Biochemist: The target is a Cu(I)-responsive transcriptional regulator from Pseudomonadota: MNISEAAKLSGLSAKQIRDYEKLGLLKPAQRSFSGYRHYEEKDIERLHFIRHSRDVGFSLQQIAQLLALQDDPARNSREVKALTTQHIATLKQQIKQLEKMVSELQRWHNACQGNDSPECPILNGLNRERNGCGCD

The starting binder is a nanobody, numbered sequentially along its chain: EVQLLESGGGEVQPGGSLRLSCAASGFTISDYSMSWYRQAPGKQREWVSVIFVDGKILYAESVKGRFTISRDNAKNTLYLQMSSLRAEDTAVYYCAKFSWSGYYFKIYWGQGTLVTVKP

The two are predicted to dock like this:
């Protein structure tokens, strides 16, 4: 199948597939008689693995480690679990940061009257650096 | 035959600097993504830095701003310039090559070079 079909089947863009190939995270594609990239079902399985790993927030270097572990018959589940344990902790920290952002935005939203006045606590909050304490 | 030969390790004081080298033979380093990993005593091997085929560079957060990865294509050699070294940087440092054998992905390792940061 061609790169356009591989993109459809994997849920990745053609540019993303080419980028992963350049990064060495995808086997270099075979070429057709016309010179276009040719992909097999095994290639699509690798693209799904990469896509799913990115969807849960793994970095490119973590994906390389996961690919090597997946293909290593001598791997143990302790190594894979260690990677995911560390990643879960990172994601939990990001959740806390996002919750803080929501809380701040909610405060400004609740203070806004939603009327015809140009006064807007939301815009004021977005434009404002920290004040009153000199922490910025 | 593919070979990765690390050198440049040694003992250094905190705050000091070292440059690690990885001489590659049997392949052209610019055709592959190349990286540095390290393994402290009793710990798992951890990623330090990568330079991708297209020249994009990434660092682990623990070394960002202190370490610089580079390559010399004419000498077929990968480098890691380490500065502001800390005791936590004490480890065996490994050069690594991303590779495909058919549909199987593998990371090939060198023999390692020991870096010791003395207190």
């Amino acid at each position: 199948m061609n790169i356009s079909e591989a993109a459809k089947l994997s849920g990745l863009s053609a540019k993303q597939i080419r980028d992963y190939e350049k990064l060495g995270l995808l086997k270099p594609a075979q070429r057709s008689f016309s010179g276009y990239r040719h992909y097999e079902e095994k290639d699509i399985e690798r693209l799904h693995f990469i896509r799913h790993s990115r969807d849960v927030g793994f970095s490119l270097q973590q994906i390389a480690q996961l690919l090597a572990l997946q293909d290593d018959p001598a791997r143990n589940s302790r190594e894979v679990k260690a990677l995911t344990t560390q990643h879960i902790a990172t994601l939990k920290q990001q959740i806390k940061q996002l919750e803080k952002m929501v809380s701040e935005l909610q405060r400004w939203h609740n203070a806004c009257q939603g009327n015809d006045s140009p006064e807007c606590p939301i815009l004021n909050g977005l434009n404002r650096e920290r004040n009153g304490c000199g922490c910025d | 035959e593919v070979q990765l030969l690390e050198s440049g390790g040694g003992e250094v004081q905190p705050g000091g600097s070292l440059r690690l080298s990885c001489a590659a033979s049997g392949f052209t380093i610019s055709d592959y993504s190349m990286s540095w990993y390290r393994q402290a005593p009793g710990k798992q091997r951890e990623w330090v830095s990568v330079i991708f085929v297209d020249g994009k560079i990434l660092y682990a957060e623990s070394v960002k701003g202190r370490f610089t990865i580079s390559r010399d294509n004419a000498k077929n050699t990968l480098y890691l310039q380490m500065s502001s070294l800390r005791a936590e940087d004490t480890a065996v440092y490994y050069c690594a090559k991303f590779s495909w054998s058919g549909y199987y992905f593998k990371i090939y390792w060198g023999q390692g070079t020991l870096v010791t940061v003395k207190p």

Where do they meet?

Structural biologist: The site includes target residues Lys22 to Pro28, where a helix runs into a loop, and helical surfaces around Arg46 and from Leu60 to Asp71. All structures and outcomes here come from computation, with no experimental measurement. Each variant is compared with the reference, the best design so far.

Biochemist: What does Phe105→Asn do in the binder's CDR3?

Structural biologist: Phe105 lies against target Ala64, Leu67 and Ala68, and its backbone hydrogen-bonds to Asp71. The variant ranks lower. It yields no reliable pose, but a small polar amide probably suits this nonpolar patch poorly.

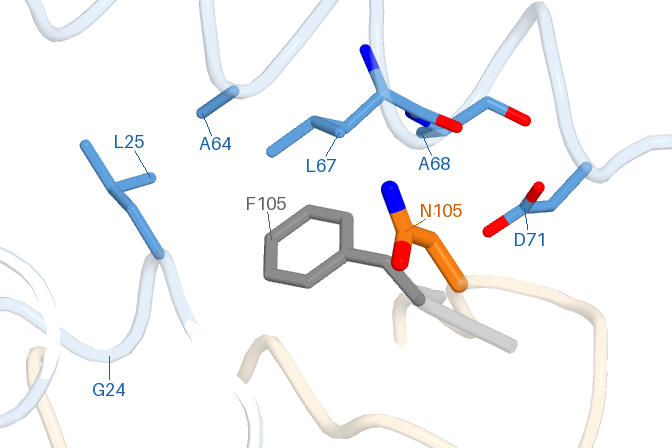
Phe105→Asn overlaid on the reference pose near target Ala64, Leu67, Ala68 and Asp71, with the old side chain gray, the new one orange and target residues blue. Dashes in these pictures mark polar contacts in a single prediction; the discussion ignores those that don't recur across predictions.

Biochemist: And next door, Tyr104→Asp?

Structural biologist: Tyr104 rests on target Asp71. The predicted effect is negative. The variant cannot be placed with confidence, though repulsion between neighboring carboxylates is a plausible cause.

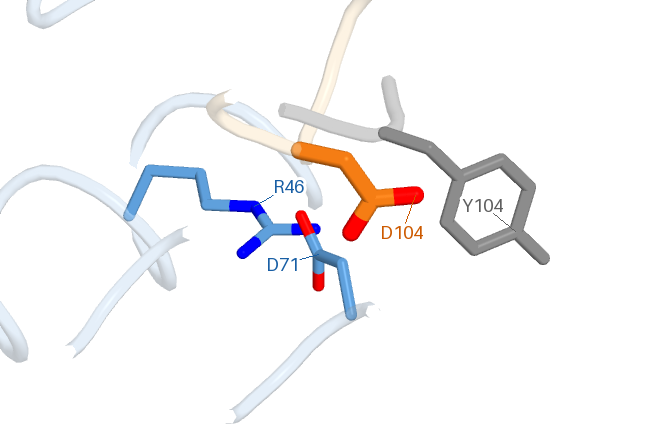
Tyr104→Asp overlaid on the reference pose, with target Arg46 and Asp71.

Biochemist: What about Gly102→Tyr in the same loop?

Structural biologist: Gly102 only grazes target Lys27. Tyrosine ranks lower, and its contacts are uncertain. The ring may not fit, or the loop may need glycine's backbone freedom.

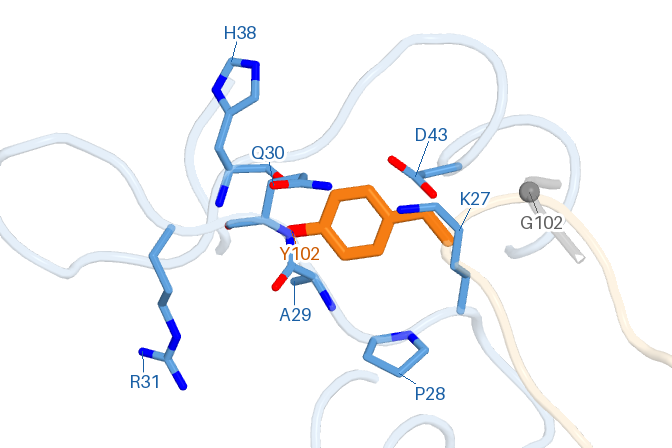
Gly102→Tyr overlaid on the reference pose, with target Lys27 to Arg31, His38 and Asp43.

Biochemist: And Gly102→Gln?

Structural biologist: Replacing that same glycine beside target Lys27 again has a negative predicted effect, with no dependable pose. Since a flexible side chain also loses ground, I suspect the position favors glycine itself.

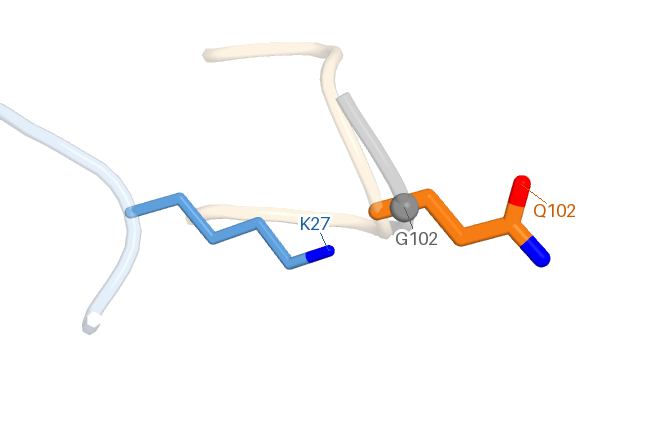
Gly102→Gln, with target Lys27.

Biochemist: In CDR2, how does Lys56→Thr fare?

Structural biologist: Lys56 has no consistent contact with the target. This variant ranks higher and becomes the reference. Threonine makes no lasting contact either, so the contacts leave the gain unexplained.

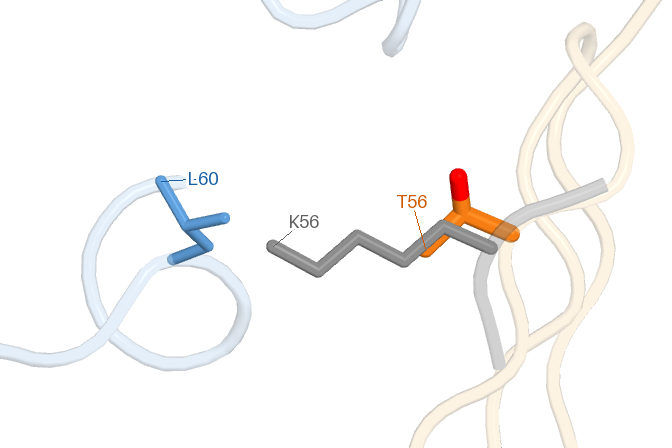
Lys56→Thr, with target Leu60.

Biochemist: What happens with Asp54→Asn?

Structural biologist: Asp54, also in CDR2, sits against target Lys22. The predicted effect is positive, and the substitution joins Thr56 in the reference. Asn54 keeps the contact and adds a backbone-to-backbone hydrogen bond with Lys22, while binder Val53 now meets target Leu23. The loop may settle closer to the end of the helix, although the new bond does not use the side-chain amide.

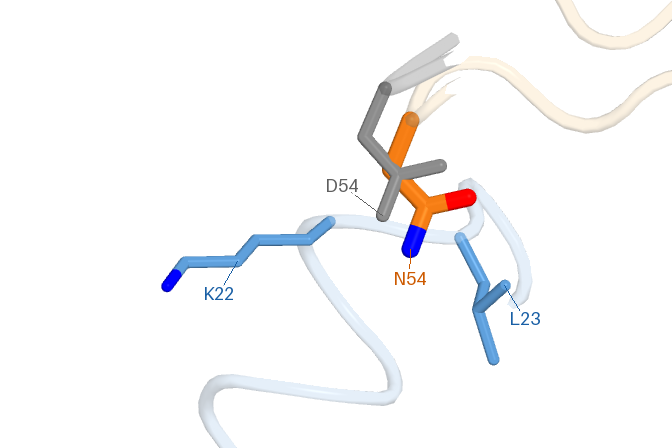
Asp54→Asn, with target Lys22 and Leu23.

Biochemist: And Ser33→Ile, in CDR1?

Structural biologist: Ser33 hydrogen-bonds to the backbone of target Leu23. The variant ranks far higher and is the new reference. Isoleucine gives up that bond and nestles against target Gly24 and Leu25. Binder Val50 also reaches target Gln61, while binder Val53 gains contact with target Gly24 and a backbone-to-backbone hydrogen bond with Leu23. A branched hydrocarbon probably covers this nonpolar surface better than a hydroxyl does, and may help seat CDR2 beside it.

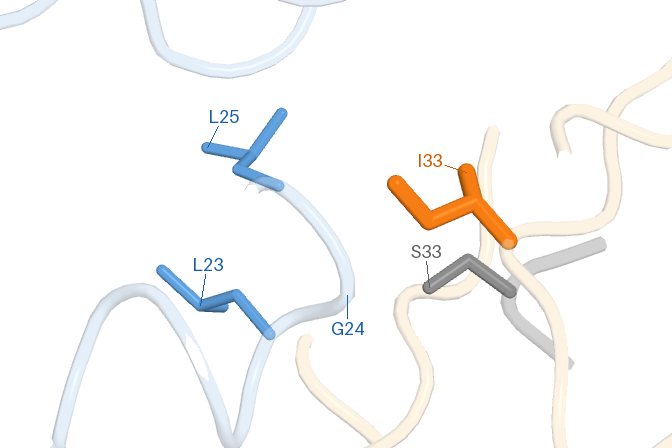
Ser33→Ile, with target Leu23, Gly24 and Leu25.

Biochemist: What does the reversal, Asn54→Asp, do in this background?

Structural biologist: Asn54 now touches target Lys22 and Leu23, with its backbone bond to Lys22. The ranking is about the same, so the reference keeps asparagine. Aspartate makes all the same contacts. With Ile33 present, the loop may hold its position with either residue, which suggests that a substitution's value depends on its surroundings.

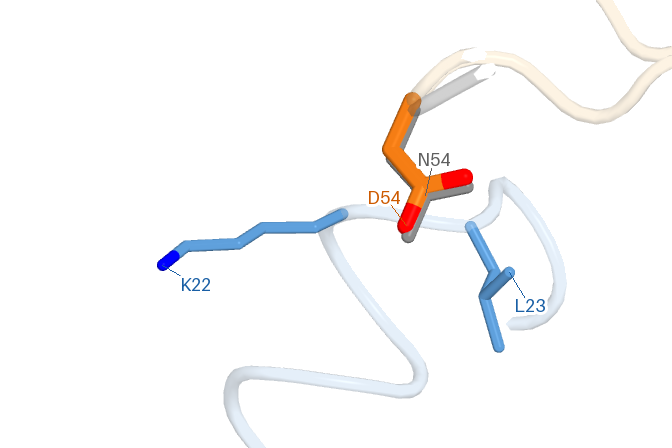
Asn54→Asp, with target Lys22 and Leu23.

Biochemist: Back in CDR3, what about Ile107→Ala?

Structural biologist: Ile107 leans on target Ala68. The predicted effect is neutral, and isoleucine stays. Alanine hardly reaches Ala68, but binder Phe98 picks up contact there, perhaps compensating.

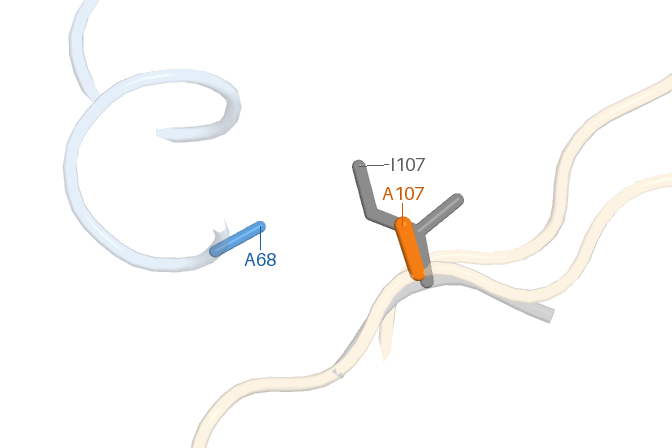
Ile107→Ala, with target Ala68.

Biochemist: How does Trp100→Glu compare?

Structural biologist: Trp100, in CDR3, spans target Leu25, Leu26, Lys27 and Arg46, and hydrogen-bonds to the Leu26 backbone. This variant ranks far lower. Glutamate finds no stable contact, and the binder adopts a different modelled pose. The nearby positive charges might seem to invite an acid, but lysine and arginine also have hydrocarbon stretches that a broad indole can cover. Losing that packing probably removes an anchor.

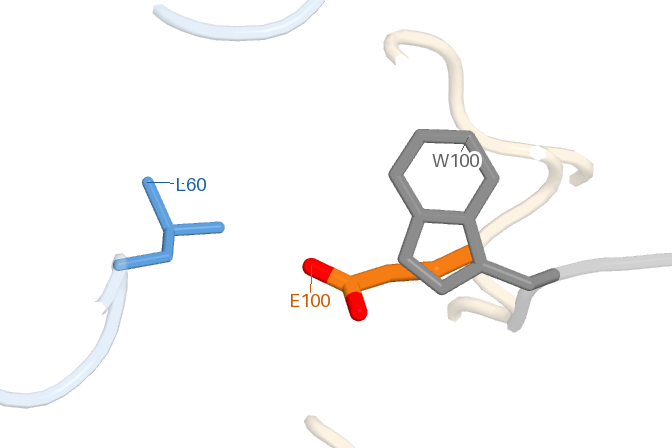
Trp100→Glu, with the reference binder overlaid on the new pose and target Leu60 drawn.

Biochemist: And Val53→Tyr, in CDR2?

Structural biologist: Val53 touches target Leu23 and Gly24 and shares a backbone hydrogen bond with Leu23. Here the predicted effect is negative. Tyrosine retains all of that and also reaches target Lys22, so lost contacts are not the explanation. Its bulk may be awkward where the two backbones come close.

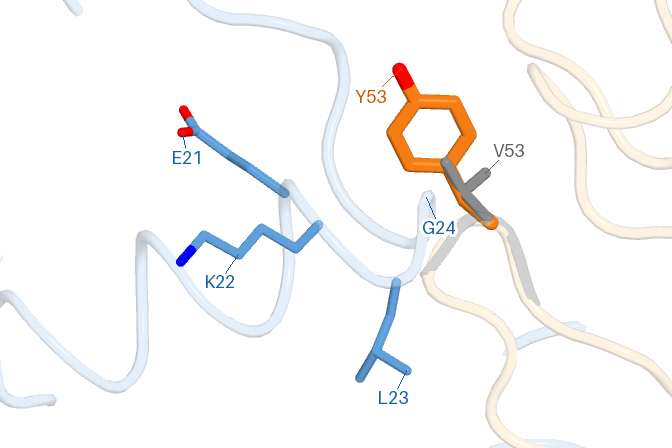
Val53→Tyr, with target Glu21, Lys22, Leu23 and Gly24.

Biochemist: What about Val53→Thr?

Structural biologist: Starting from the same valine on target Leu23 and Gly24, the ranking is essentially unchanged, and valine stays. Threonine keeps the backbone bond and trades the packing for a side-chain hydrogen bond to the Leu23 backbone. The exchange may roughly balance.

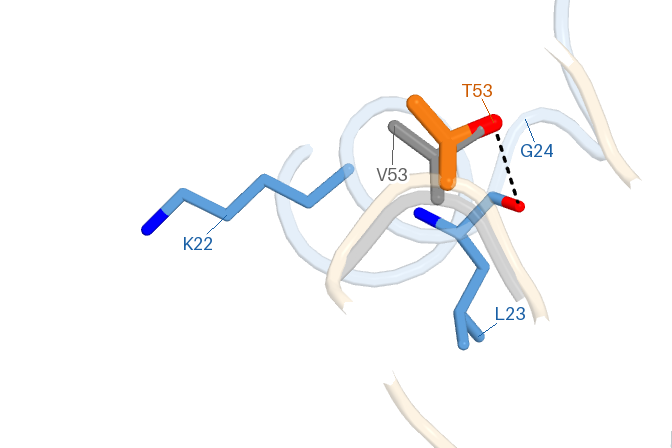
Val53→Thr, with target Lys22, Leu23 and Gly24.

Biochemist: How does Tyr104→Arg fare?

Structural biologist: Tyr104 still lies against target Asp71. The variant ranks about level with the reference and is not carried forward. Arginine touches target Asp71 and Pro73, but neither the opposite charge nor the extra reach brings an evident benefit.

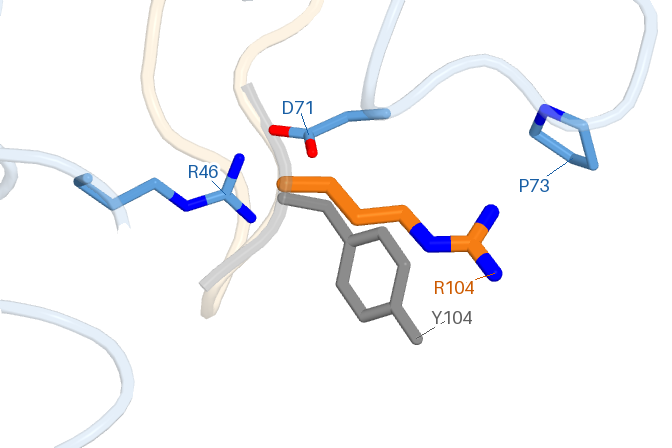
Tyr104→Arg, with target Arg46, Asp71 and Pro73.

Biochemist: And Val53→Ile?

Structural biologist: This enlarges the valine beside target Leu23 and Gly24 by one carbon. The predicted effect is neutral, leaving the reference as it is. Isoleucine preserves both contacts and the backbone bond. Valine, threonine and isoleucine all branch at the beta carbon, so that compact shape may fit better than tyrosine's ring.

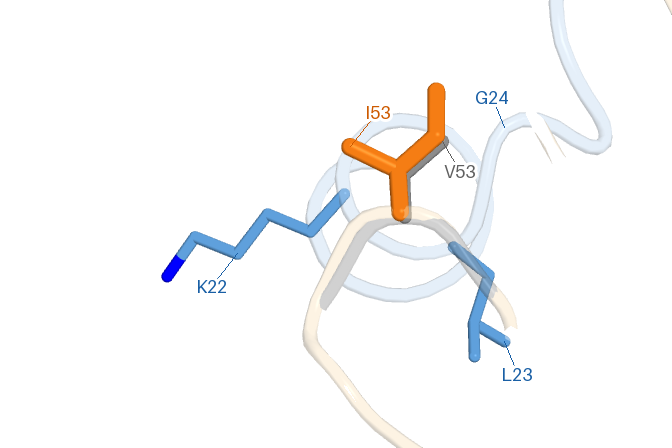
Val53→Ile, with target Lys22, Leu23 and Gly24.

Biochemist: What does Tyr104→Asn do?

Structural biologist: It removes the ring resting on target Asp71. The ranking barely moves, and tyrosine is retained. Asparagine still touches Asp71, so a ring seems unnecessary. The similarly sized aspartate ranks lower, which points to negative charge as the problem, although that comparison uses an earlier reference.

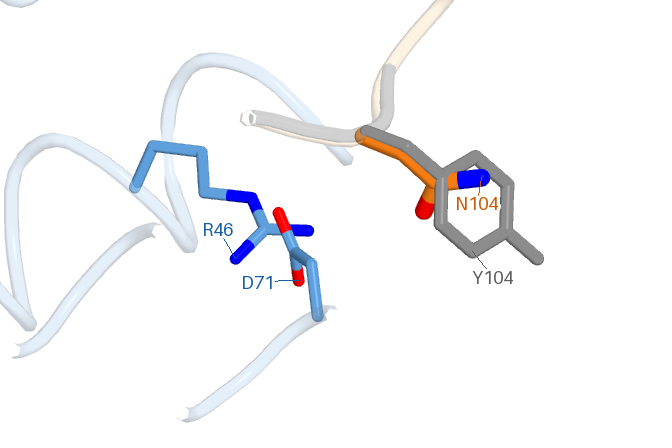
Tyr104→Asn, with target Arg46 and Asp71.

Biochemist: And Phe52→Ile, in CDR2?

Structural biologist: Phe52 bridges target Leu23, Leu25 and Leu60. The variant ranks lower. Isoleucine reaches only Leu23, binder Val53 and Asn54 lose their backbone bonds to the target, and Val53 leaves target Gly24. A new contact between binder Phe98 and target Gln65 does not make up for this. The ring probably both fills the space among the leucines and positions the rest of CDR2.

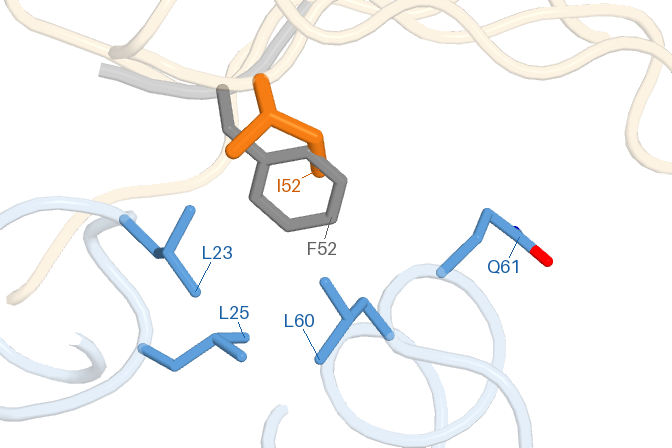
Phe52→Ile, with target Leu23, Leu25, Leu60 and Gln61.

Biochemist: Which design is best overall?

Structural biologist: The one carrying Ser33→Ile, Asp54→Asn and Lys56→Thr, which ranks far higher than the start and has a confidently predicted interface: EVQLLESGGGEVQPGGSLRLSCAASGFTISDYIMSWYRQAPGKQREWVSVIFVNGTILYAESVKGRFTISRDNAKNTLYLQMSSLRAEDTAVYYCAKFSWSGYYFKIYWGQGTLVTVKP

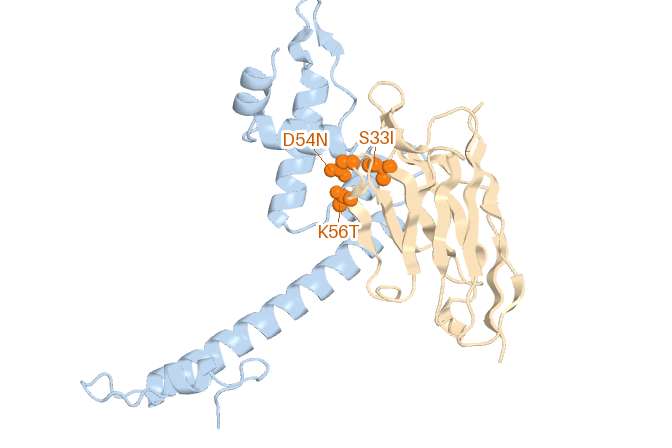
The final complex, with the target pale blue, the binder pale orange and the side chains changed from the start as orange spheres.

Biochemist: So what does this target want from a binder?

Structural biologist: The predictions favor nonpolar coverage around target Leu23 to Lys27, supplied by isoleucine at binder position 33, phenylalanine at 52 and tryptophan at 100. Binder Phe105 covers another patch, at target Ala64, Leu67 and Ala68. They also favor backbone hydrogen bonds from CDR2 to target Lys22 and Leu23, with a compact branched residue at binder position 53 and either asparagine or aspartate at 54 once Ile33 is present. Threonine is preferred to lysine at 56, for no clear structural reason.

Binder position 104 accepts tyrosine, arginine or asparagine, and 107 tolerates alanine. The predictions disfavor glutamate at 100, aspartate at 104, asparagine at 105, tyrosine at 53, trading the ring at 52 for isoleucine, and replacing Gly102 with a large side chain.